Side-chain changes in a minibinder for Apoptogenic protein 1

We start with an 80-residue helical minibinder, modelled against mitochondrial Apoptogenic protein 1 from Aphidomorpha. One of its loops lies along the target's extended N-terminal segment, its second helix sits between that segment and the target's helices, and its third and fourth helices rest on those helices.

The target sequence: MNNVDSVGPPDPVSNLRPIKYHKPKHESLVERKLRLKRIEVAKWNHEFWSSHNLRFVKERDAYKKCLADKGIPTANADQMSEFYKDFLDRNWKTHLTYNFEWYKKNISIVRLMMNTNIYKAIQWTKKFKF

The starting binder: MSEEQKELLEIFKRAEDRLKNASGEWVEASPESMDIQAEEKVAERFGYASFVEKMGEGRVKYALFLIKLHKLIAYIQLFL

Predicted starting complex, target first:
């Protein structure tokens, strides 16, 4: 299944690479549940990072404007690193919560993959009961 | 700079380079493409290579752990 999936270029907003999940010709119910769950998780991930990245850009631009108002028209590497550290410190709980949700959602996908593999094994044995 | 910082810096630099120079083409999912994505996802969270030298030891170890976790999950999903 994953060997026929394809990976695209990074999305300009989320920076995530989209994945096209292969749809089997005669998709079983369990295969459909797996494919739709993977699409759902990918949509959640894209929406999270799109929103988070847009907030990052807004805050970065506000920081640059603040420096410009203080007579520093171009932030140097050290000043940008200070912003990055501050942003990470202010968003650590958001990132931790995301990591737990990401883990839980990916475990749900693994469980559905196991269900799909069990279904396929049962169907394979049925072709020998003829 | 610690060996862990050097490792993380190298990972983030190549992730930045791949994201900057990404083609518009779709490619078949593979272990290599999943490793690439794992590194890019973690690099994005931590501000890429420009911040690595200023990261504390704890954040460096955590970022490396997350890269390993993303690769492990991707590997499981590719071969299961």
């Amino acid at each position: 299944m994953n060997n026929v999936d394809s990976v695209g270029p990074p999305d300009p907003v989320s920076n995530l690479r989209p994945i096209k999940y292969h749809k089997p010709k005669h998709e079983s119910l369990v295969e459909r549940k797996l494919r739709l769950k993977r699409i759902e998780v990918a949509k959640w991930n894209h929406e999270f990072w799109s929103s988070h990245n847009l907030r990052f850009v807004k805050e970065r631009d506000a920081y640059k404007k603040c420096l410009a108002d203080k007579g520093i028209p171009t932030a140097n590497a050290d000043q940008m690193s200070e912003f990055y550290k501050d942003f990470l410190d202010r968003n650590w709980k958001t990132h931790l919560t995301y990591n737990f949700e990401w883990y839980k959602k990916n475990i749900s996908i693994v469980r559905l993959m196991m269900n799909t593999n069990i279904y396929k094994a049962i169907q394979w044995t049925k072709k020998f009961k003829f | 700079m610690s060996e862990e910082q050097k490792e993380l810096l190298e990972i983030f630099k190549r992730a930045e380079d791949r994201l900057k120079n990404a083609s518009g083409e779709w490619v078949e999912a593979s272990p290599e493409s999943m490793d690439i994505q794992a590194e890019e996802k973690v690099a994005e969270r931590f501000g890429y290579a420009s911040f690595v030298e200023k990261m504390g030891e704890g954040r460096v170890k955590y970022a490396l752990f997350l890269i390993k976790l993303h690769k492990l999950i991707a590997y499981i999903q590719l071969f299961l």

In that loop, binder Trp26 nestles among target residues 6 to 9 and 18 to 20. Binder Glu40 pairs with target Arg17, binder Phe51 leans on target Tyr84 and Leu88, and helix 4 follows the target from Asp89 to Asn117.

Each candidate is built on the best design so far, which we call the baseline, and compared with it. All the structures and binding changes are computational predictions, unconfirmed by measurement.

We begin with E44Q in helix 2, where the glutamate touches target Asn15 and hydrogen-bonds to Asn53. The short version for E44Q: better predicted binding. The glutamine keeps both partners, adds hydrogen bonds to target Ser14, Asn15 and Tyr84, and rests against Trp49, although binder Lys54 loses its salt bridge. A neutral side chain probably suits this uncharged, polar pocket better than a carboxylate, which is costly to take out of water. E44Q enters the baseline.

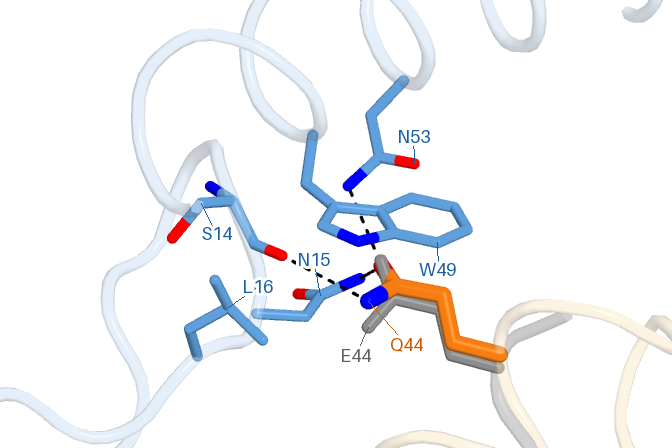
E44Q beside target Ser14, Asn15, Trp49 and Asn53, with the old side chain gray, the new one orange and target residues blue. Each close-up shows one of several predicted models, with close polar atoms joined by dashes; the text follows the consensus of the predictions, so the two can differ.

Q44S/L80T shortens that glutamine and replaces the binder's terminal leucine, which contacts target Met113 and Asn117. With Q44S/L80T, this binder is predicted to grip the target about the same. Ser44 keeps only target Asn15, while Thr80 moves to target Leu34, Arg38 and Thr116. Gains may offset losses, and the baseline stays.

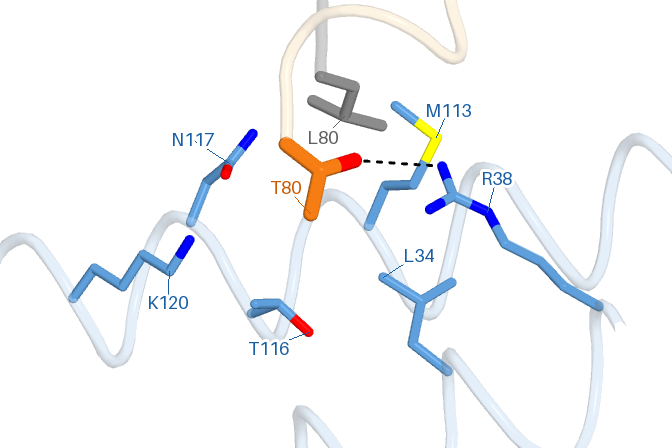
L80T, with the old binder laid onto the new pose, near target Leu34, Arg38, Met113, Thr116 and Asn117.

Q37M/R45Q changes helix 2 twice. Gln37 touches target Arg17, while Arg45 lies against target Trp49 and Tyr98 and hydrogen-bonds to Asn99. This variant is computed to be a better binder than the baseline. Met37 spreads over target Val7, Arg17 and Ile19, and Gln45 keeps target Trp49 and Asn99 while trading Tyr98 for His95. Fuller hydrophobic packing could help, as could removing a charge from a sheltered site, but we cannot separate the two. Both mutations carry forward.

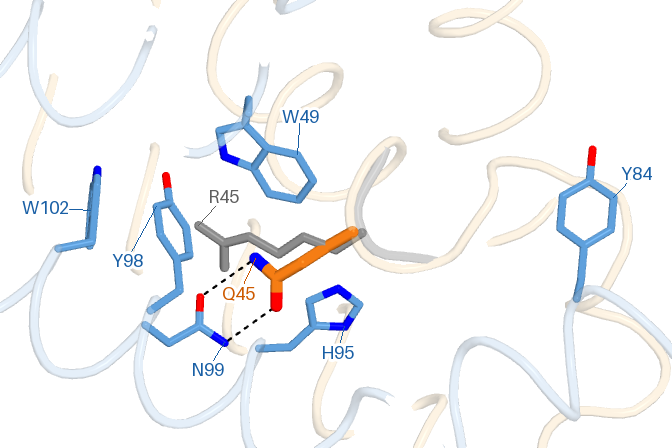
R45Q among target Trp49, His95, Tyr98 and Asn99.

A74Y puts a large ring on helix 4, where the alanine has no lasting contact. Should A74Y be made, recognition of the target is expected to continue unaltered. The tyrosine reaches target Trp102, but binder Tyr62 loses its hydrogen bond to target Asn99, perhaps an even exchange. We keep alanine.

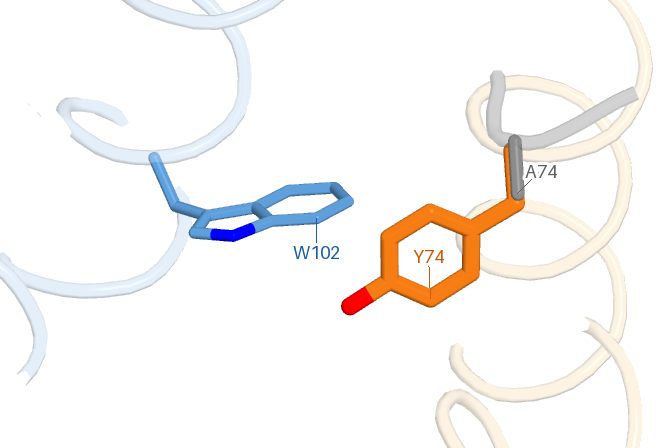
A74Y beside target Trp102.

Now take K41Q/Q44N/Y48P. Lys41 grazes target Leu16, Gln44 bonds to target Ser14, Asn15 and Asn53, and Tyr48, in the loop after helix 2, hardly reaches target Asn15. The short version: binding is predicted to improve. Gln41 settles against target Leu16 and hydrogen-bonds to Asn45, Asn44 keeps its bonds to target Ser14 and Asn15, and Pro48 meets target Tyr84. Binder Lys54 also regains its salt bridge to target Asp78. Engaging two nearly idle positions is a plausible reason, though the credit belongs to the set. All three join the baseline.

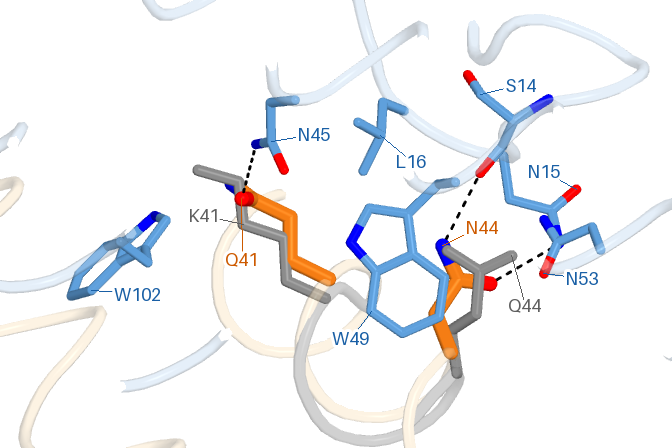
Q44N and K41Q near target Ser14, Asn15, Leu16, Asn45, Trp49 and Asn53.

L19R/N44Q replaces a helix 1 leucine that touches target Pro10 and Asn15, and lengthens the asparagine bonded to target Ser14 and Asn15. With this pair, the modelled grip is about the same. Arg19 lets go of target Pro10, and Gln44 recovers the bond to target Asn53. Either amide seems to serve at position 44, and neither mutation is kept.

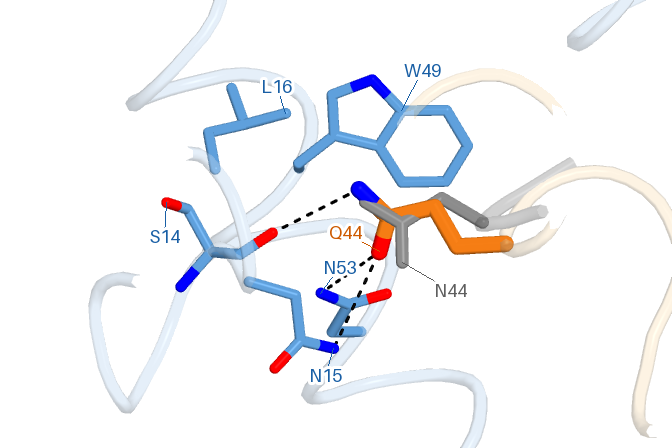
N44Q with target Ser14, Asn15, Trp49 and Asn53.

R59K alters a helix 4 arginine that lies on target Leu88 and forms a salt bridge with Asp89. The variant is predicted to be as good a binder as the baseline. Lysine preserves both interactions and also touches target Trp92, so it apparently does much the same job. Arg59 stays.

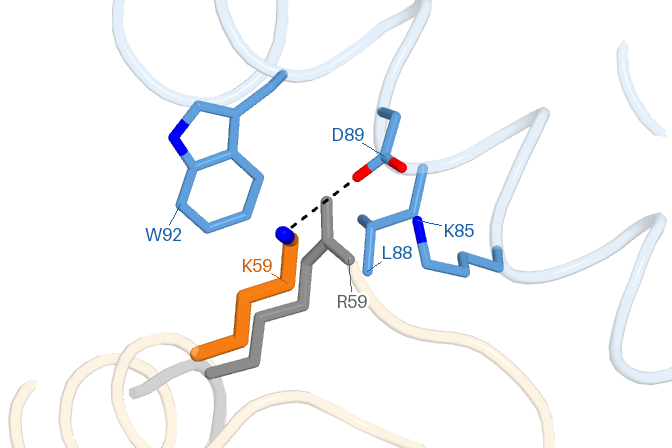
R59K near target Lys85, Leu88, Asp89 and Trp92.

Q41I removes the amide that rests on target Leu16 and bonds to Asn45. Should we make it, predicted recognition is essentially unchanged. Isoleucine retains the packing but cannot form the hydrogen bond, which suggests that this bond is dispensable. The baseline keeps glutamine.

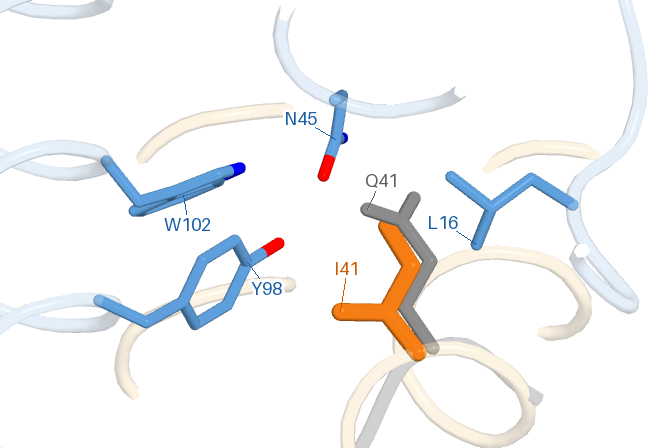
Q41I with target Leu16, Asn45, Tyr98 and Trp102.

L19F/Q45F/L69R spans three helices. Leu19 touches target Pro10 and Asn15, Gln45 sits by target Trp49 and Tyr98 while bonding to Asn99, and Leu69 touches target Tyr103. The short version here: worse predicted binding. Phe19 keeps the same partners. Phe45 lies among the target's aromatic rings but loses the hydrogen bond, and Arg69 bonds to target Asn99 and Tyr103. Nearby, binder Leu66 loses contact with target Asn99. Extra bulk or a partly buried charge around that asparagine may be the cost, though no single mutation can be blamed. We discard the set.

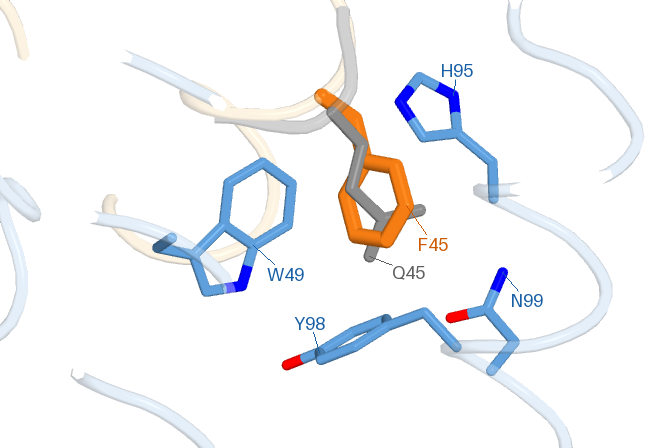
Q45F among target Trp49, His95, Tyr98 and Asn99.

R59Y/H70N changes the arginine paired with target Asp89 and a helix 4 histidine resting on target Trp102. With both, the binder is expected to hold about as well as before. Tyr59 lies against target Lys85 and Leu88 and hydrogen-bonds to Asp89, while Asn70 bonds to target Trp102 and Tyr103. Position 59 seems able to do without a charge when other contacts stand in. The baseline is unchanged.

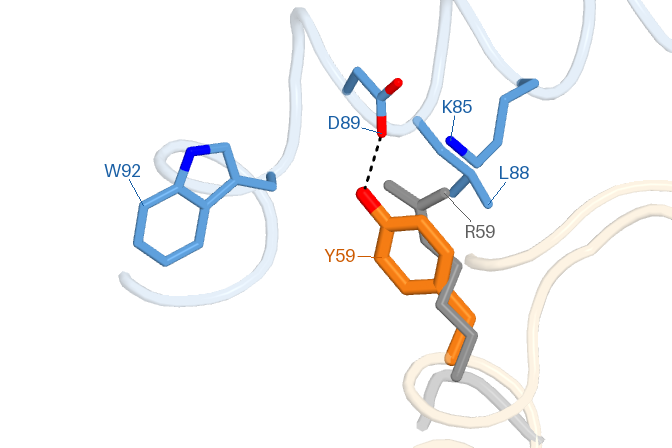
R59Y beside target Lys85, Leu88, Asp89 and Trp92.

In V27L/Y62N, the loop valine shares a backbone hydrogen bond with target Val7, and the helix 4 tyrosine bonds to target Asn99. This variant is computed to bind as well as the baseline. Leu27 keeps the backbone bond, which needs no particular side chain, while Asn62 falls out of steady contact. The tyrosine's bond therefore looks nonessential. Neither mutation is adopted.

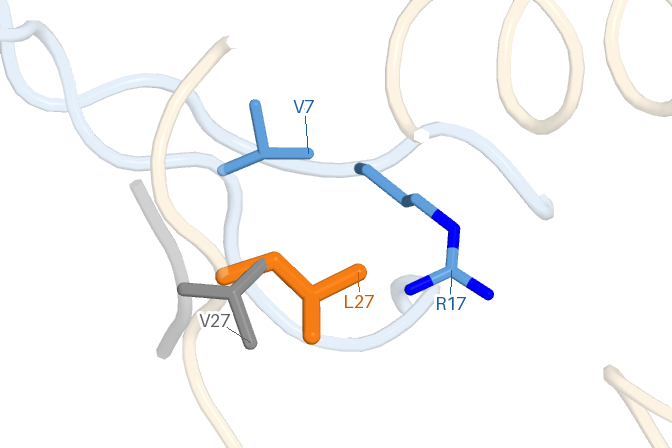
V27L near target Val7 and Arg17.

F46S removes a loop phenylalanine that only brushes target Leu88. Should F46S be made, recognition is predicted to carry on as before. Serine is just as marginal there, so the ring probably contributes little to this interface. We leave Phe46 in place.

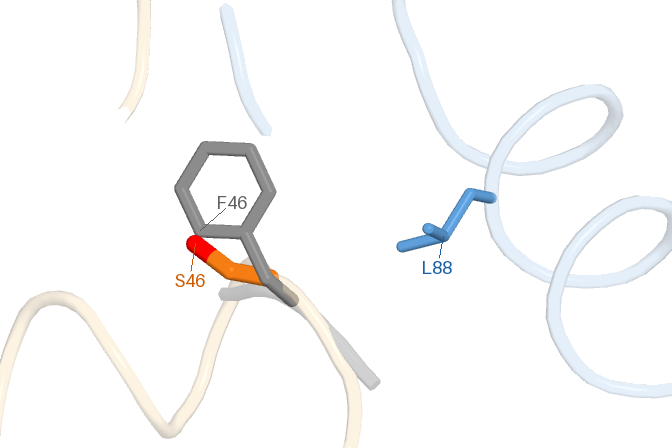
F46S beside target Leu88.

M34A/P48D changes a helix 2 methionine that skims target Val7 and the proline on target Tyr84. The short version for this pair: no predicted change. Ala34 makes no lasting contact, and Asp48 still lies against target Tyr84, so that contact apparently does not require proline. The baseline stands.

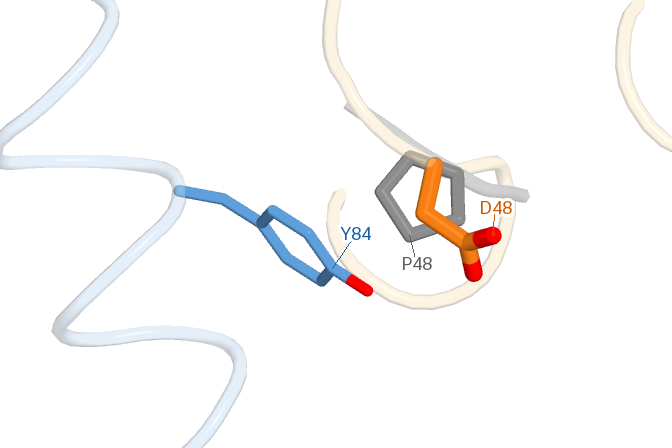
P48D beside target Tyr84.

H70N now comes alone, replacing the histidine on target Trp102. With H70N, the computed grip is about the same. Asparagine again hydrogen-bonds to target Trp102 and Tyr103, while binder Ile73 again loses its contact with that tryptophan. The new bonds may simply repay the lost packing. His70 stays.

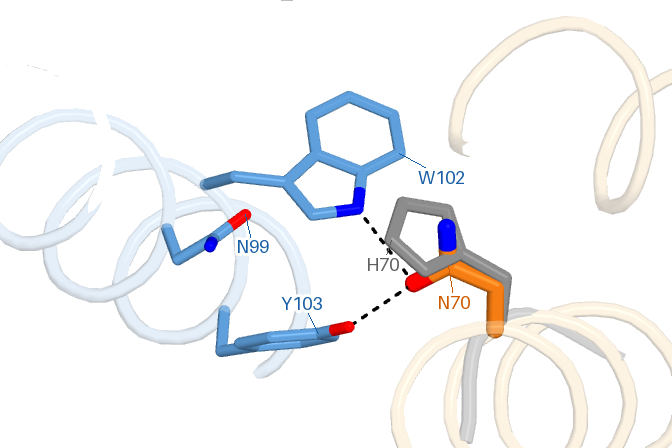
H70N with target Asn99, Trp102 and Tyr103.

Consider A29P/M37L/N44Q. The backbone of Ala29 bonds to target Asp5, Met37 covers target Val7, Arg17 and Ile19, and Asn44 bonds to target Ser14 and Asn15. As a binder, this variant is predicted to match the baseline. Proline, having no amide hydrogen, loses the backbone bond, Leu37 misses target Ile19, and Gln44 adds target Asn53. The contacts do not make clear why the losses cost so little. Nothing carries forward.

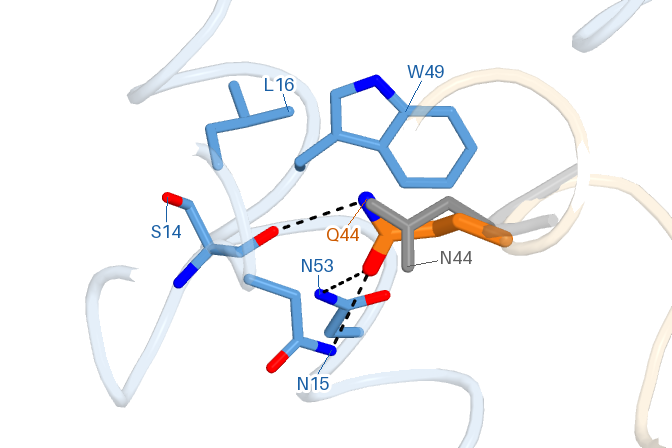
N44Q near target Ser14, Asn15, Trp49 and Asn53.

E40R/R59G alters two salt-bridging residues, Glu40 opposite target Arg17 and Arg59 opposite target Asp89. Should both be made, recognition is expected to deteriorate. Arg40 turns to target Pro10 and Asn15, which binder Leu19 no longer touches, and Gly59 has no steady partner. Placing a positive charge near target Arg17 is a likely penalty, but glycine also gives up packing and may loosen helix 4, so either could be responsible. We keep the baseline.

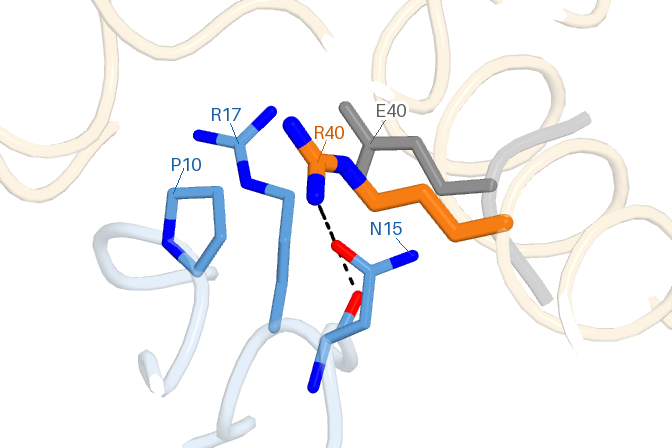
E40R with target Pro10, Asn15 and Arg17.

E28Q/H70Q changes a loop glutamate at the fringe of target Val4 and Asp5, along with the histidine on target Trp102. The short version: predicted binding holds level. Gln28 bonds to the backbone of target Asn3, and Gln70 stays on target Trp102. A bond so near the end of a chain may be worth little. Neither is retained.

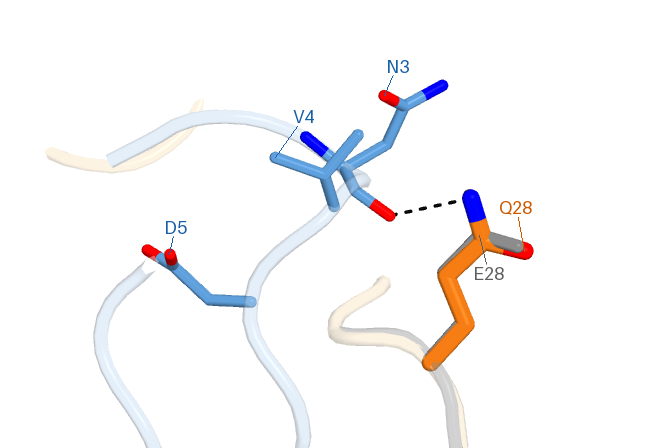
E28Q near target Asn3, Val4 and Asp5.

I36M replaces a helix 2 isoleucine lying against target Arg17. With I36M, the binder is predicted to grip about the same. Methionine makes only glancing contact, while binder Glu40 closes in on that arginine, possibly compensating. Ile36 stays.

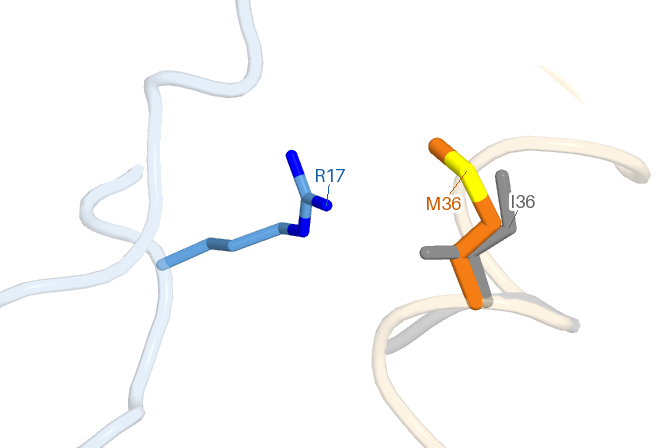
I36M beside target Arg17.

The best design overall is thus the baseline formed by K41Q/Q44N/Y48P. Relative to the start it carries Q37M/K41Q/E44N/R45Q/Y48P, and it is predicted to bind far better, with a confidently modelled interface.

Its sequence: MSEEQKELLEIFKRAEDRLKNASGEWVEASPESMDIMAEEQVANQFGPASFVEKMGEGRVKYALFLIKLHKLIAYIQLFL

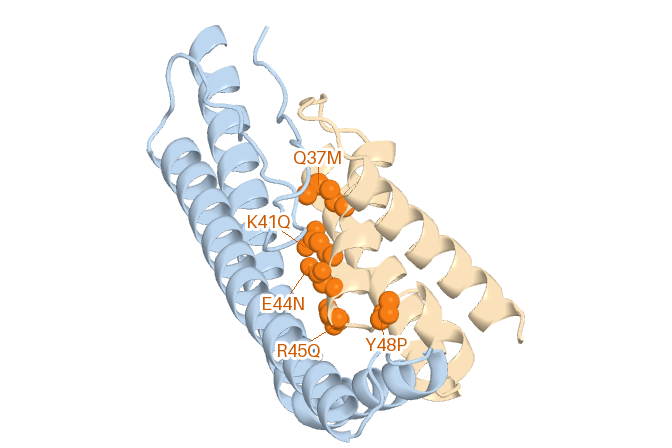
The whole final complex, with the target pale blue, the binder pale orange and side chains that differ from the start as orange spheres.

So what does this target want? The predictions favor a largely uncharged face on binder helix 2. The clearest case is position 44, where a neutral amide beside target Ser14, Asn15 and Trp49 is preferred to glutamate. With support only from combined mutations, they also favor methionine or leucine at 37, glutamine or isoleucine at 41, glutamine at 45 to bond with target Asn99, and a compact residue such as proline at 48 against target Tyr84.

Around that center, the favored design keeps Glu40 opposite target Arg17, and a side chain at 59 long enough to reach target Leu88 and Asp89. Binder Trp26, Phe51, Ile73 and Gln77 carry much of the remaining modelled interface, though no candidate tests them. The combinations to avoid are a charge reversal at 40 with glycine at 59, and phenylalanines at 19 and 45 with arginine at 69. Extra contacts at the rim bring no clear predicted gain, so the predictions favor matching the chemistry of the central pockets first.